Mutating a minibinder against a 4-vinyl reductase domain protein

The target is a 4-vinyl reductase (4VR) domain-containing protein from Levilinea saccharolytica: MVLDGVQEIVGRVGLVAVLNLANLSHLSDPAAALKGTDLRALRRALEDLYGRRGGRGVLLRSGRAAFRPFLDHFGEELHLTQTEFRLQPAPVRIQAGLEAITGVLSQVGSSPLDFTETPDAWVWTQRGCWWCHPSESQEPVCQFAVGLLQEYLNWASGKVYHVEETACKGTGAEACVFHISKHPLD

The starting design is a 93-residue minibinder: YEELLREFAYDPEVYERMARVGLKFVEQGNLEGAEAALELAKQHAAVAKGLGARPGSVSDAEFEEFLARNISSRRIRELYRELIRRLDELRRQ

In silico complex, binder last:
Amino acid sequence: MVLDGVQEIVGRVGLVAVLNLANLSHLSDPAAALKGTDLRALRRALEDLYGRRGGRGVLLRSGRAAFRPFLDHFGEELHLTQTEFRLQPAPVRIQAGLEAITGVLSQVGSSPLDFTETPDAWVWTQRGCWWCHPSESQEPVCQFAVGLLQEYLNWASGKVYHVEETACKGTGAEACVFHISKHPLD
Amino acid sequence: YEELLREFAYDPEVYERMARVGLKFVEQGNLEGAEAALELAKQHAAVAKGLGARPGSVSDAEFEEFLARNISSRRIRELYRELIRRLDELRRQ
């Protein structure tokens, strides 16, 4: 999933460069399982190649690209590809899918993930961040997750939603918090 | 994939970073990494020239000409000349 997304954005050659920078060259299989330390190394490698701003953009795009492999791997298990799910209204699909994705990612990542809802937003909180070290940056750095959520919301609803990391452990916060406005941009 | 290549195809900072990454790999003796860094830079140039992102579509000489014509930085050109030279030396080991 993650390596699939990165390869889609930077290409096979770019993936080889990124994996070598991260000391992960033994993980040439896009389906390889990754640890949190591996993910942080990948983020830094992308920043080394494309700069802080460019690397964040690559991560965002990689997260969007990873949605299709995620769906292919987990979609049927989570009932996201079933006709019954696809016939539900978009708000129902968004809620159910976010809950399902939260459950899978919490289990796979062995990291606490909380999903909550406010009147105006869905809020996704990750206390054990995969992508950042505490207080390493002045700006949020977990753009892969932002991109994945954006693509899921677009796939589920046909609309573009604002997804923002409003708090990041990399900037000194206690958790990485992602806000999804319930008002689509279009 | 080509969207990213086009976005940074004329960005001197990105080319400089890729050159420095390649040289770092050469210092480590990492031929695979150094070749990947150079080829990635050449793929950015290939898309800018309209050749598509196929590996090997741009020679070292064509890439150097692209840099001279479009990036206008002697430092970046010198970095890539050094990378290409050092990479050739590493290949012969």

The site on the target is mostly helical. One stretch runs from Glu8 to Ser25, and another, from Glu47 to Arg61, includes Leu49 and Tyr50. Every structure and every effect on binding here is computed, not measured. Each mutant is compared with the template, the best design so far.

The verdict on A37T is essentially unchanged predicted binding. Ala37, in binder helix 3, has no steady contact with the target, and the slightly larger threonine only grazes target Ala17. The starting design remains the template.

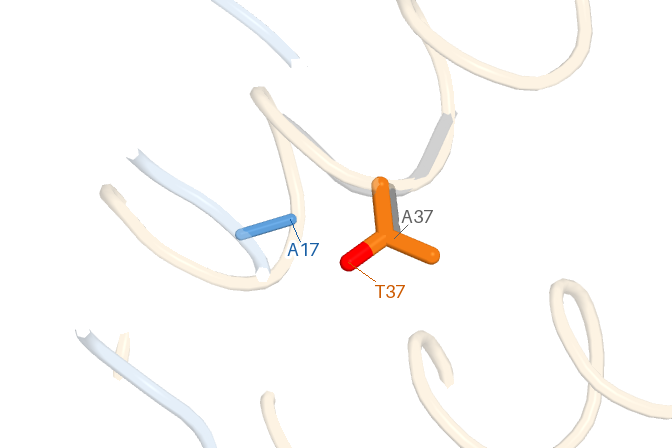
A37T beside target Ala17, with the old side chain gray, the new one orange and target residues blue. Throughout, dashed lines are the polar contacts of just the one model drawn; the discussion ignores those that don't recur across predictions.

H44F leaves the binder's predicted hold on the target looser. Binder His44 lies against target Tyr50 and hydrogen-bonds to it. Phenylalanine keeps a ring but cannot make that bond, a plausible cause, though the mutant's placement is too uncertain to check. His44 stays.

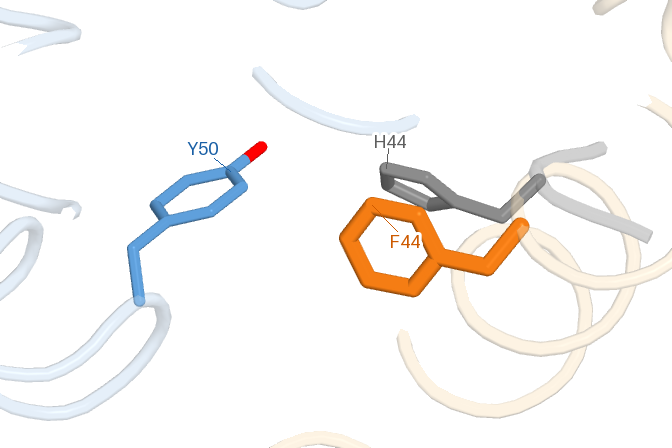
H44F with target Tyr50.

Due to F8Y+M18R, the modelled interaction is undermined, and the pair is dropped. Binder Phe8 rests on target Tyr50, while Met18 brushes target Leu49. Adding a hydroxyl and a charge near these largely nonpolar side chains may be costly, but there is no reliable structure to consult.

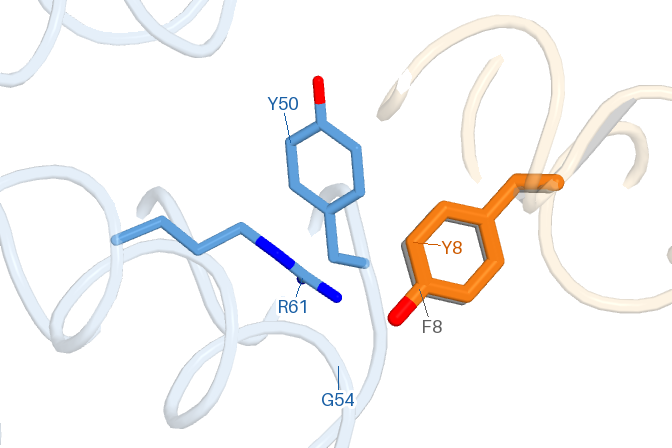
F8Y with target Tyr50, Gly54 and Arg61.

Put simply, L4V+L40F is predicted to make the binder stick more tightly. Leu40 meets only target Gly14, whereas Phe40 also reaches Val10 and Tyr50, suggesting that the ring fills space left open by the glycine. In helix 1, Val4 keeps target Ile9 but trades Val10 and Val58 for Arg61. Binder His44 stops packing against Tyr50 but keeps its hydrogen bond. The credit can't be split, and both mutations enter the template.

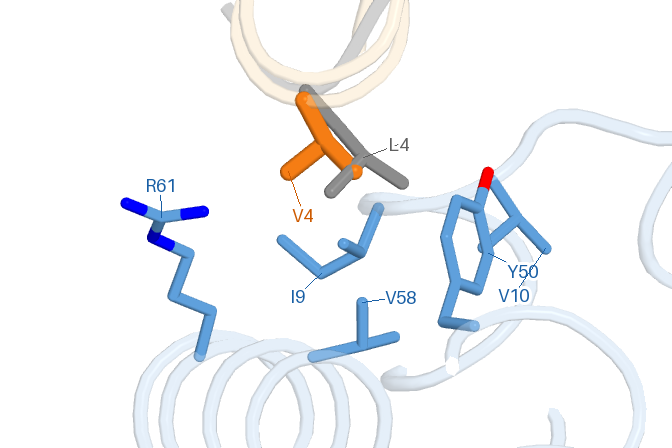
L4V with target Ile9, Val10, Tyr50, Val58 and Arg61.

With V14A+F40R, binding would probably be badly compromised. Binder Val14 and Phe40 both pack against target Tyr50. Alanine shortens one side chain, and arginine puts a charge where the other covered target Val10 and Gly14. Either could hurt, and the mutant cannot be placed with confidence. The template stands.

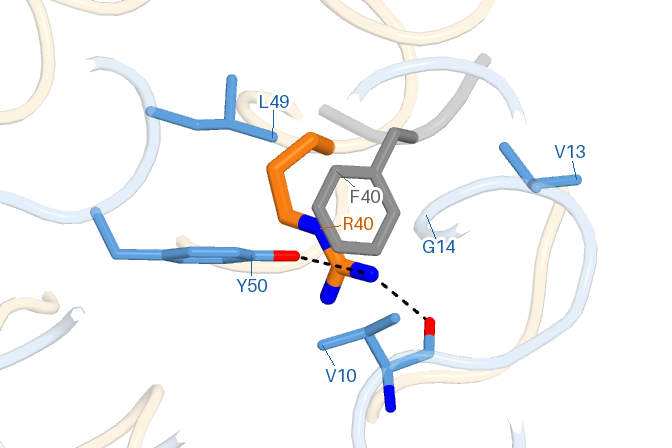
F40R with target Val10, Val13, Gly14, Leu49 and Tyr50.

For M18E+Q43E, the verdict is sharply reduced predicted binding, so neither is kept. Binder Met18 sits near target Leu49, and Gln43 lies on target Val13. Carboxylates are expensive to bury beside such greasy residues, although this is inference, since no dependable complex emerges.

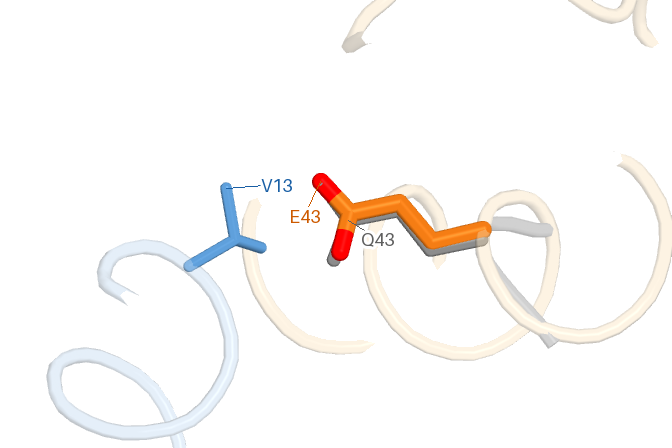
Q43E with target Val13.

A37I leaves the predicted hold tighter and joins the template. Where alanine only skims target Ala17, isoleucine packs against both Ala17 and Leu49. Binder Arg17 slips away from target Tyr50 and Gly51, but the gain outweighs any cost. Threonine made no real difference here, so the spot seems to reward a longer, fully nonpolar side chain.

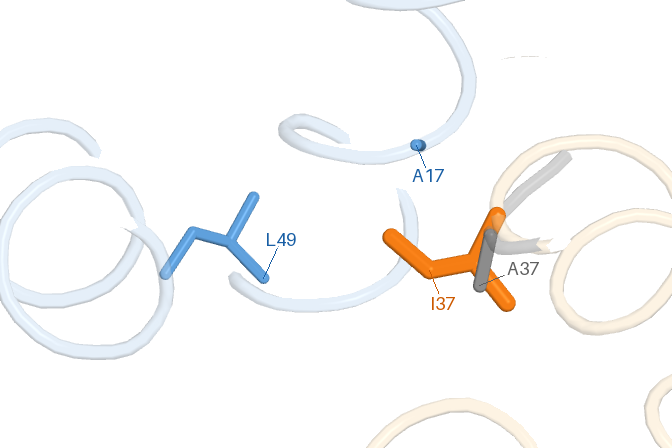
A37I with target Ala17 and Leu49.

With L5W+R17A, the modelled interaction is more or less undisturbed. Leu5 has only glancing contacts, while Trp5 packs on target Val10 and hydrogen-bonds to its backbone. Binder residue 17 still meets target Leu49 as alanine. Either the arginine matters little or the two effects cancel, and the template is unchanged.

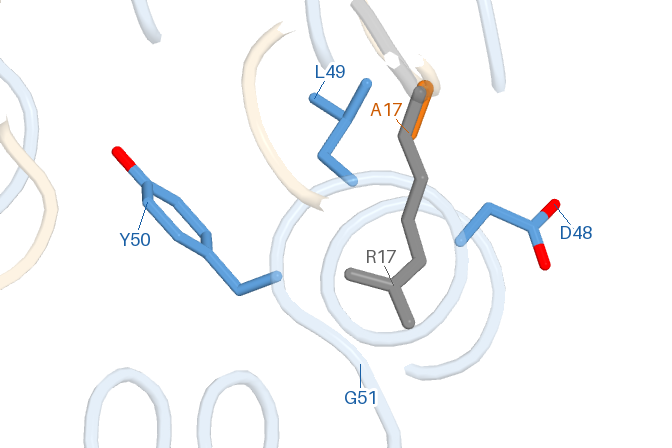
R17A with target Asp48, Leu49, Tyr50 and Gly51.

In short, F8I+I37N is expected to make the binder stick far less tightly. Ile8 keeps target Tyr50 but loses the phenylalanine's contact with Gly54. Polar Asn37 hardly reaches target Ala17 and Leu49, likely forfeiting what isoleucine gained. Binder Glu32 also loses its hydrogen bond to target Asn20. The mutant is set aside.

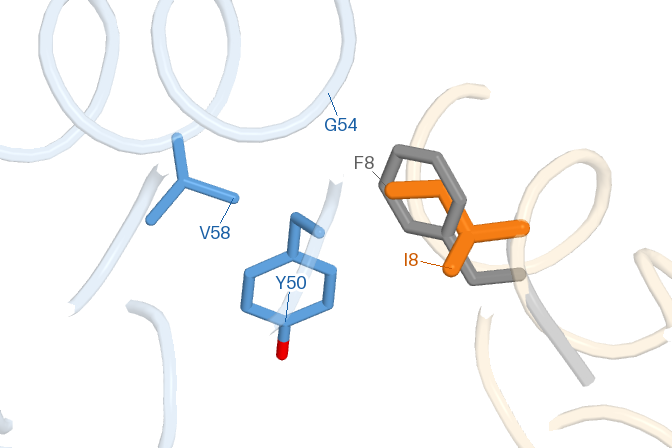
F8I with target Tyr50, Gly54 and Val58.

If V14W+R17N were made, binding would probably suffer greatly. Trp14 still touches target Tyr50, and Asn17 adds a hydrogen bond to the backbone of target Leu49. However, binder Ile37 loses Leu49, and His44 loses its bond to Tyr50. Since position 17 seemed to tolerate alanine, crowding by the tryptophan is the likelier cause. Neither mutation is adopted.

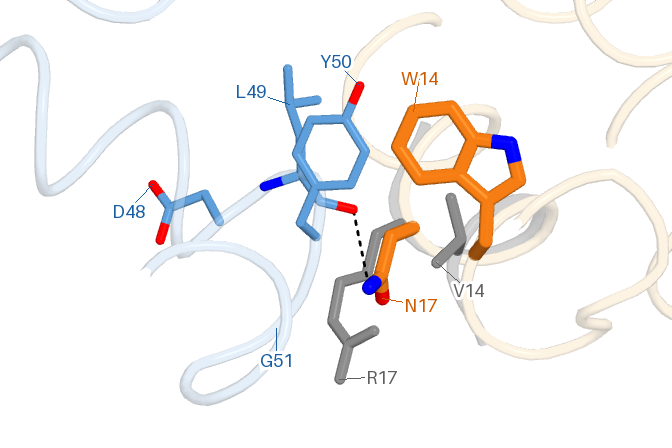
V14W+R17N with target Asp48, Leu49, Tyr50 and Gly51.

The verdict on F8W+I37A is much weaker predicted binding, and the template stays. Trp8 covers target Tyr50 and Gly54, as phenylalanine does. Returning to Ala37 gives up target Leu49 and most of the contact with Ala17, which probably explains part of the drop. The bond from binder Glu32 to target Asn20 also goes.

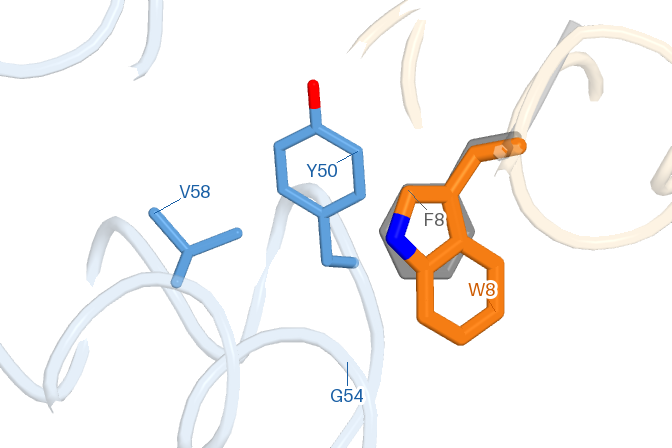
F8W with target Tyr50, Gly54 and Val58.

F25K+E32Q leaves the modelled hold looser and is discarded. Lys25 keeps the phenylalanine's contacts with target Asn20 and Leu21 and adds hydrogen bonds to Asn20. Gln32, though, loses the glutamate's bond to Asn20 and its packing on target Val16, while binder Ile37 comes off target Ala17. The new bonds apparently don't repay those losses.

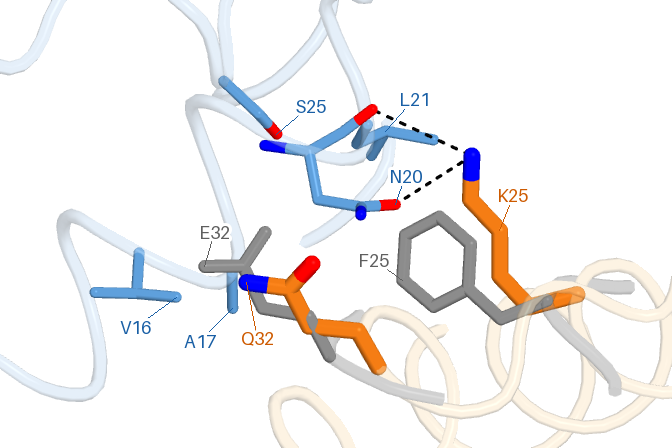
F25K+E32Q with target Val16, Ala17, Asn20, Leu21 and Ser25.

Due to V4A+I37W, the predicted interaction is severely undermined. Ala4 trades target Arg61 for Tyr50, and the binder's N-terminus forms new backbone hydrogen bonds to the target. Trp37 adds target Leu21 and a bond to the backbone of Ala17, while binder Val21 loses target Leu49. These contacts don't readily explain so large a drop, though tryptophan may be too bulky here. Val4 and Ile37 remain.

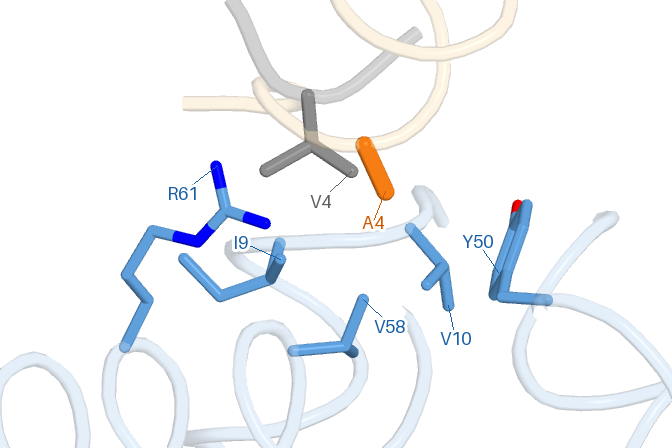
V4A with target Ile9, Val10, Tyr50, Val58 and Arg61.

Put simply, N30D+E32D is predicted to make the binder stick less tightly. Binder Asn30, in a loop, and Glu32 both hydrogen-bond to target Asn20. Asp30 has no steady contact, and the shortened Asp32 loses target Val16 and only grazes Asn20. Binder Ile37 again leaves target Ala17. Losing the bonds to Asn20 is a likely cause, and the originals stay.

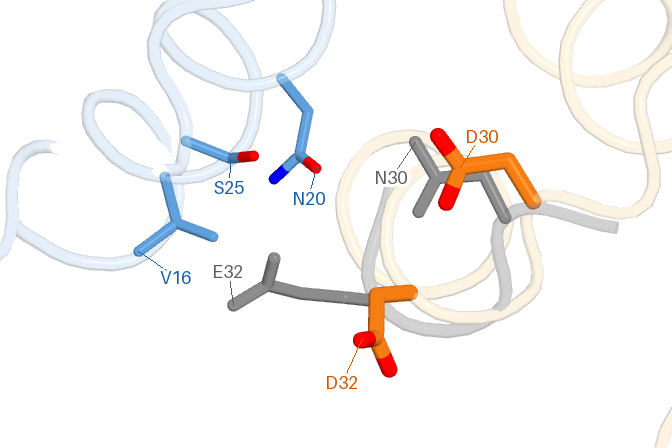
N30D+E32D with target Val16, Asn20 and Ser25.

With L5F+M18F, binding would probably be improved. Both original residues make only fleeting contact, whereas Phe5 settles on target Val10 and Phe18 on target Leu49 and Tyr50. Binder Glu3 gains a salt bridge to target Arg61, though Gln43 leaves target Val13. Both mutants with a charge at position 18 fared worse, which fits a preference for nonpolar bulk without isolating it. Both rings go into the template.

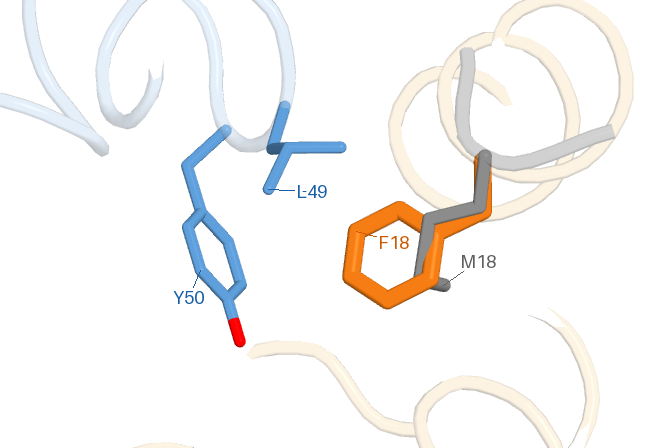
M18F with target Leu49 and Tyr50.

The verdict on Y1S+E7M is improved predicted binding, and both are carried forward. Ser1 gives up the tyrosine's contact with target Gly11 and only brushes Glu8 and Ile9. Met7 replaces a salt bridge to target Arg61 with packing against it. Binder Glu3 still pairs with that arginine, so Glu7 may have been redundant, but the contacts don't clearly explain the gain.

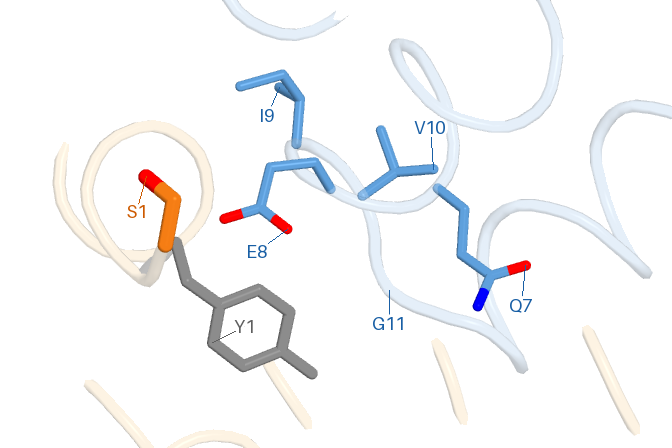
Y1S with target Gln7, Glu8, Ile9, Val10 and Gly11.

That mutant is the best design overall, carrying Y1S+L4V+L5F+E7M+M18F+A37I+L40F. It has a confidently modelled interface and is predicted to bind far better than the start.

Its sequence is: SEEVFRMFAYDPEVYERFARVGLKFVEQGNLEGAEAILEFAKQHAAVAKGLGARPGSVSDAEFEEFLARNISSRRIRELYRELIRRLDELRRQ

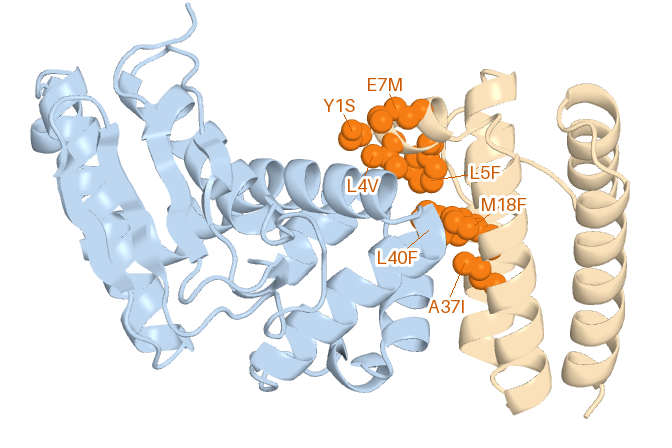
The final complex, with the target pale blue, the binder pale orange and the side chains that differ from the start as orange spheres.

The predictions favor close nonpolar packing around target Leu49 and Tyr50, supplied by binder Phe8, Val14, Phe18 and Phe40. Target Ile9 and Val10 suit Val4 and Phe5, and target Leu21 is covered by Val21 and Phe25. Near target Ala17, binder position 37 does best with a medium-sized hydrophobic side chain. Its isoleucine is the only gain shown by a mutation on its own.

They also favor keeping the polar anchors: binder His44 to target Tyr50, Asn30 and Glu32 to target Asn20, and Glu3 to target Arg61, with Met7 alongside. They disfavor charges at binder positions 18, 40 and 43, tryptophan at 14 or 37, and replacing Phe8 or Glu32, although those warnings all come from paired mutations. An extra hydrogen bond is no promise of better predicted binding, especially when existing packing is lost along the way.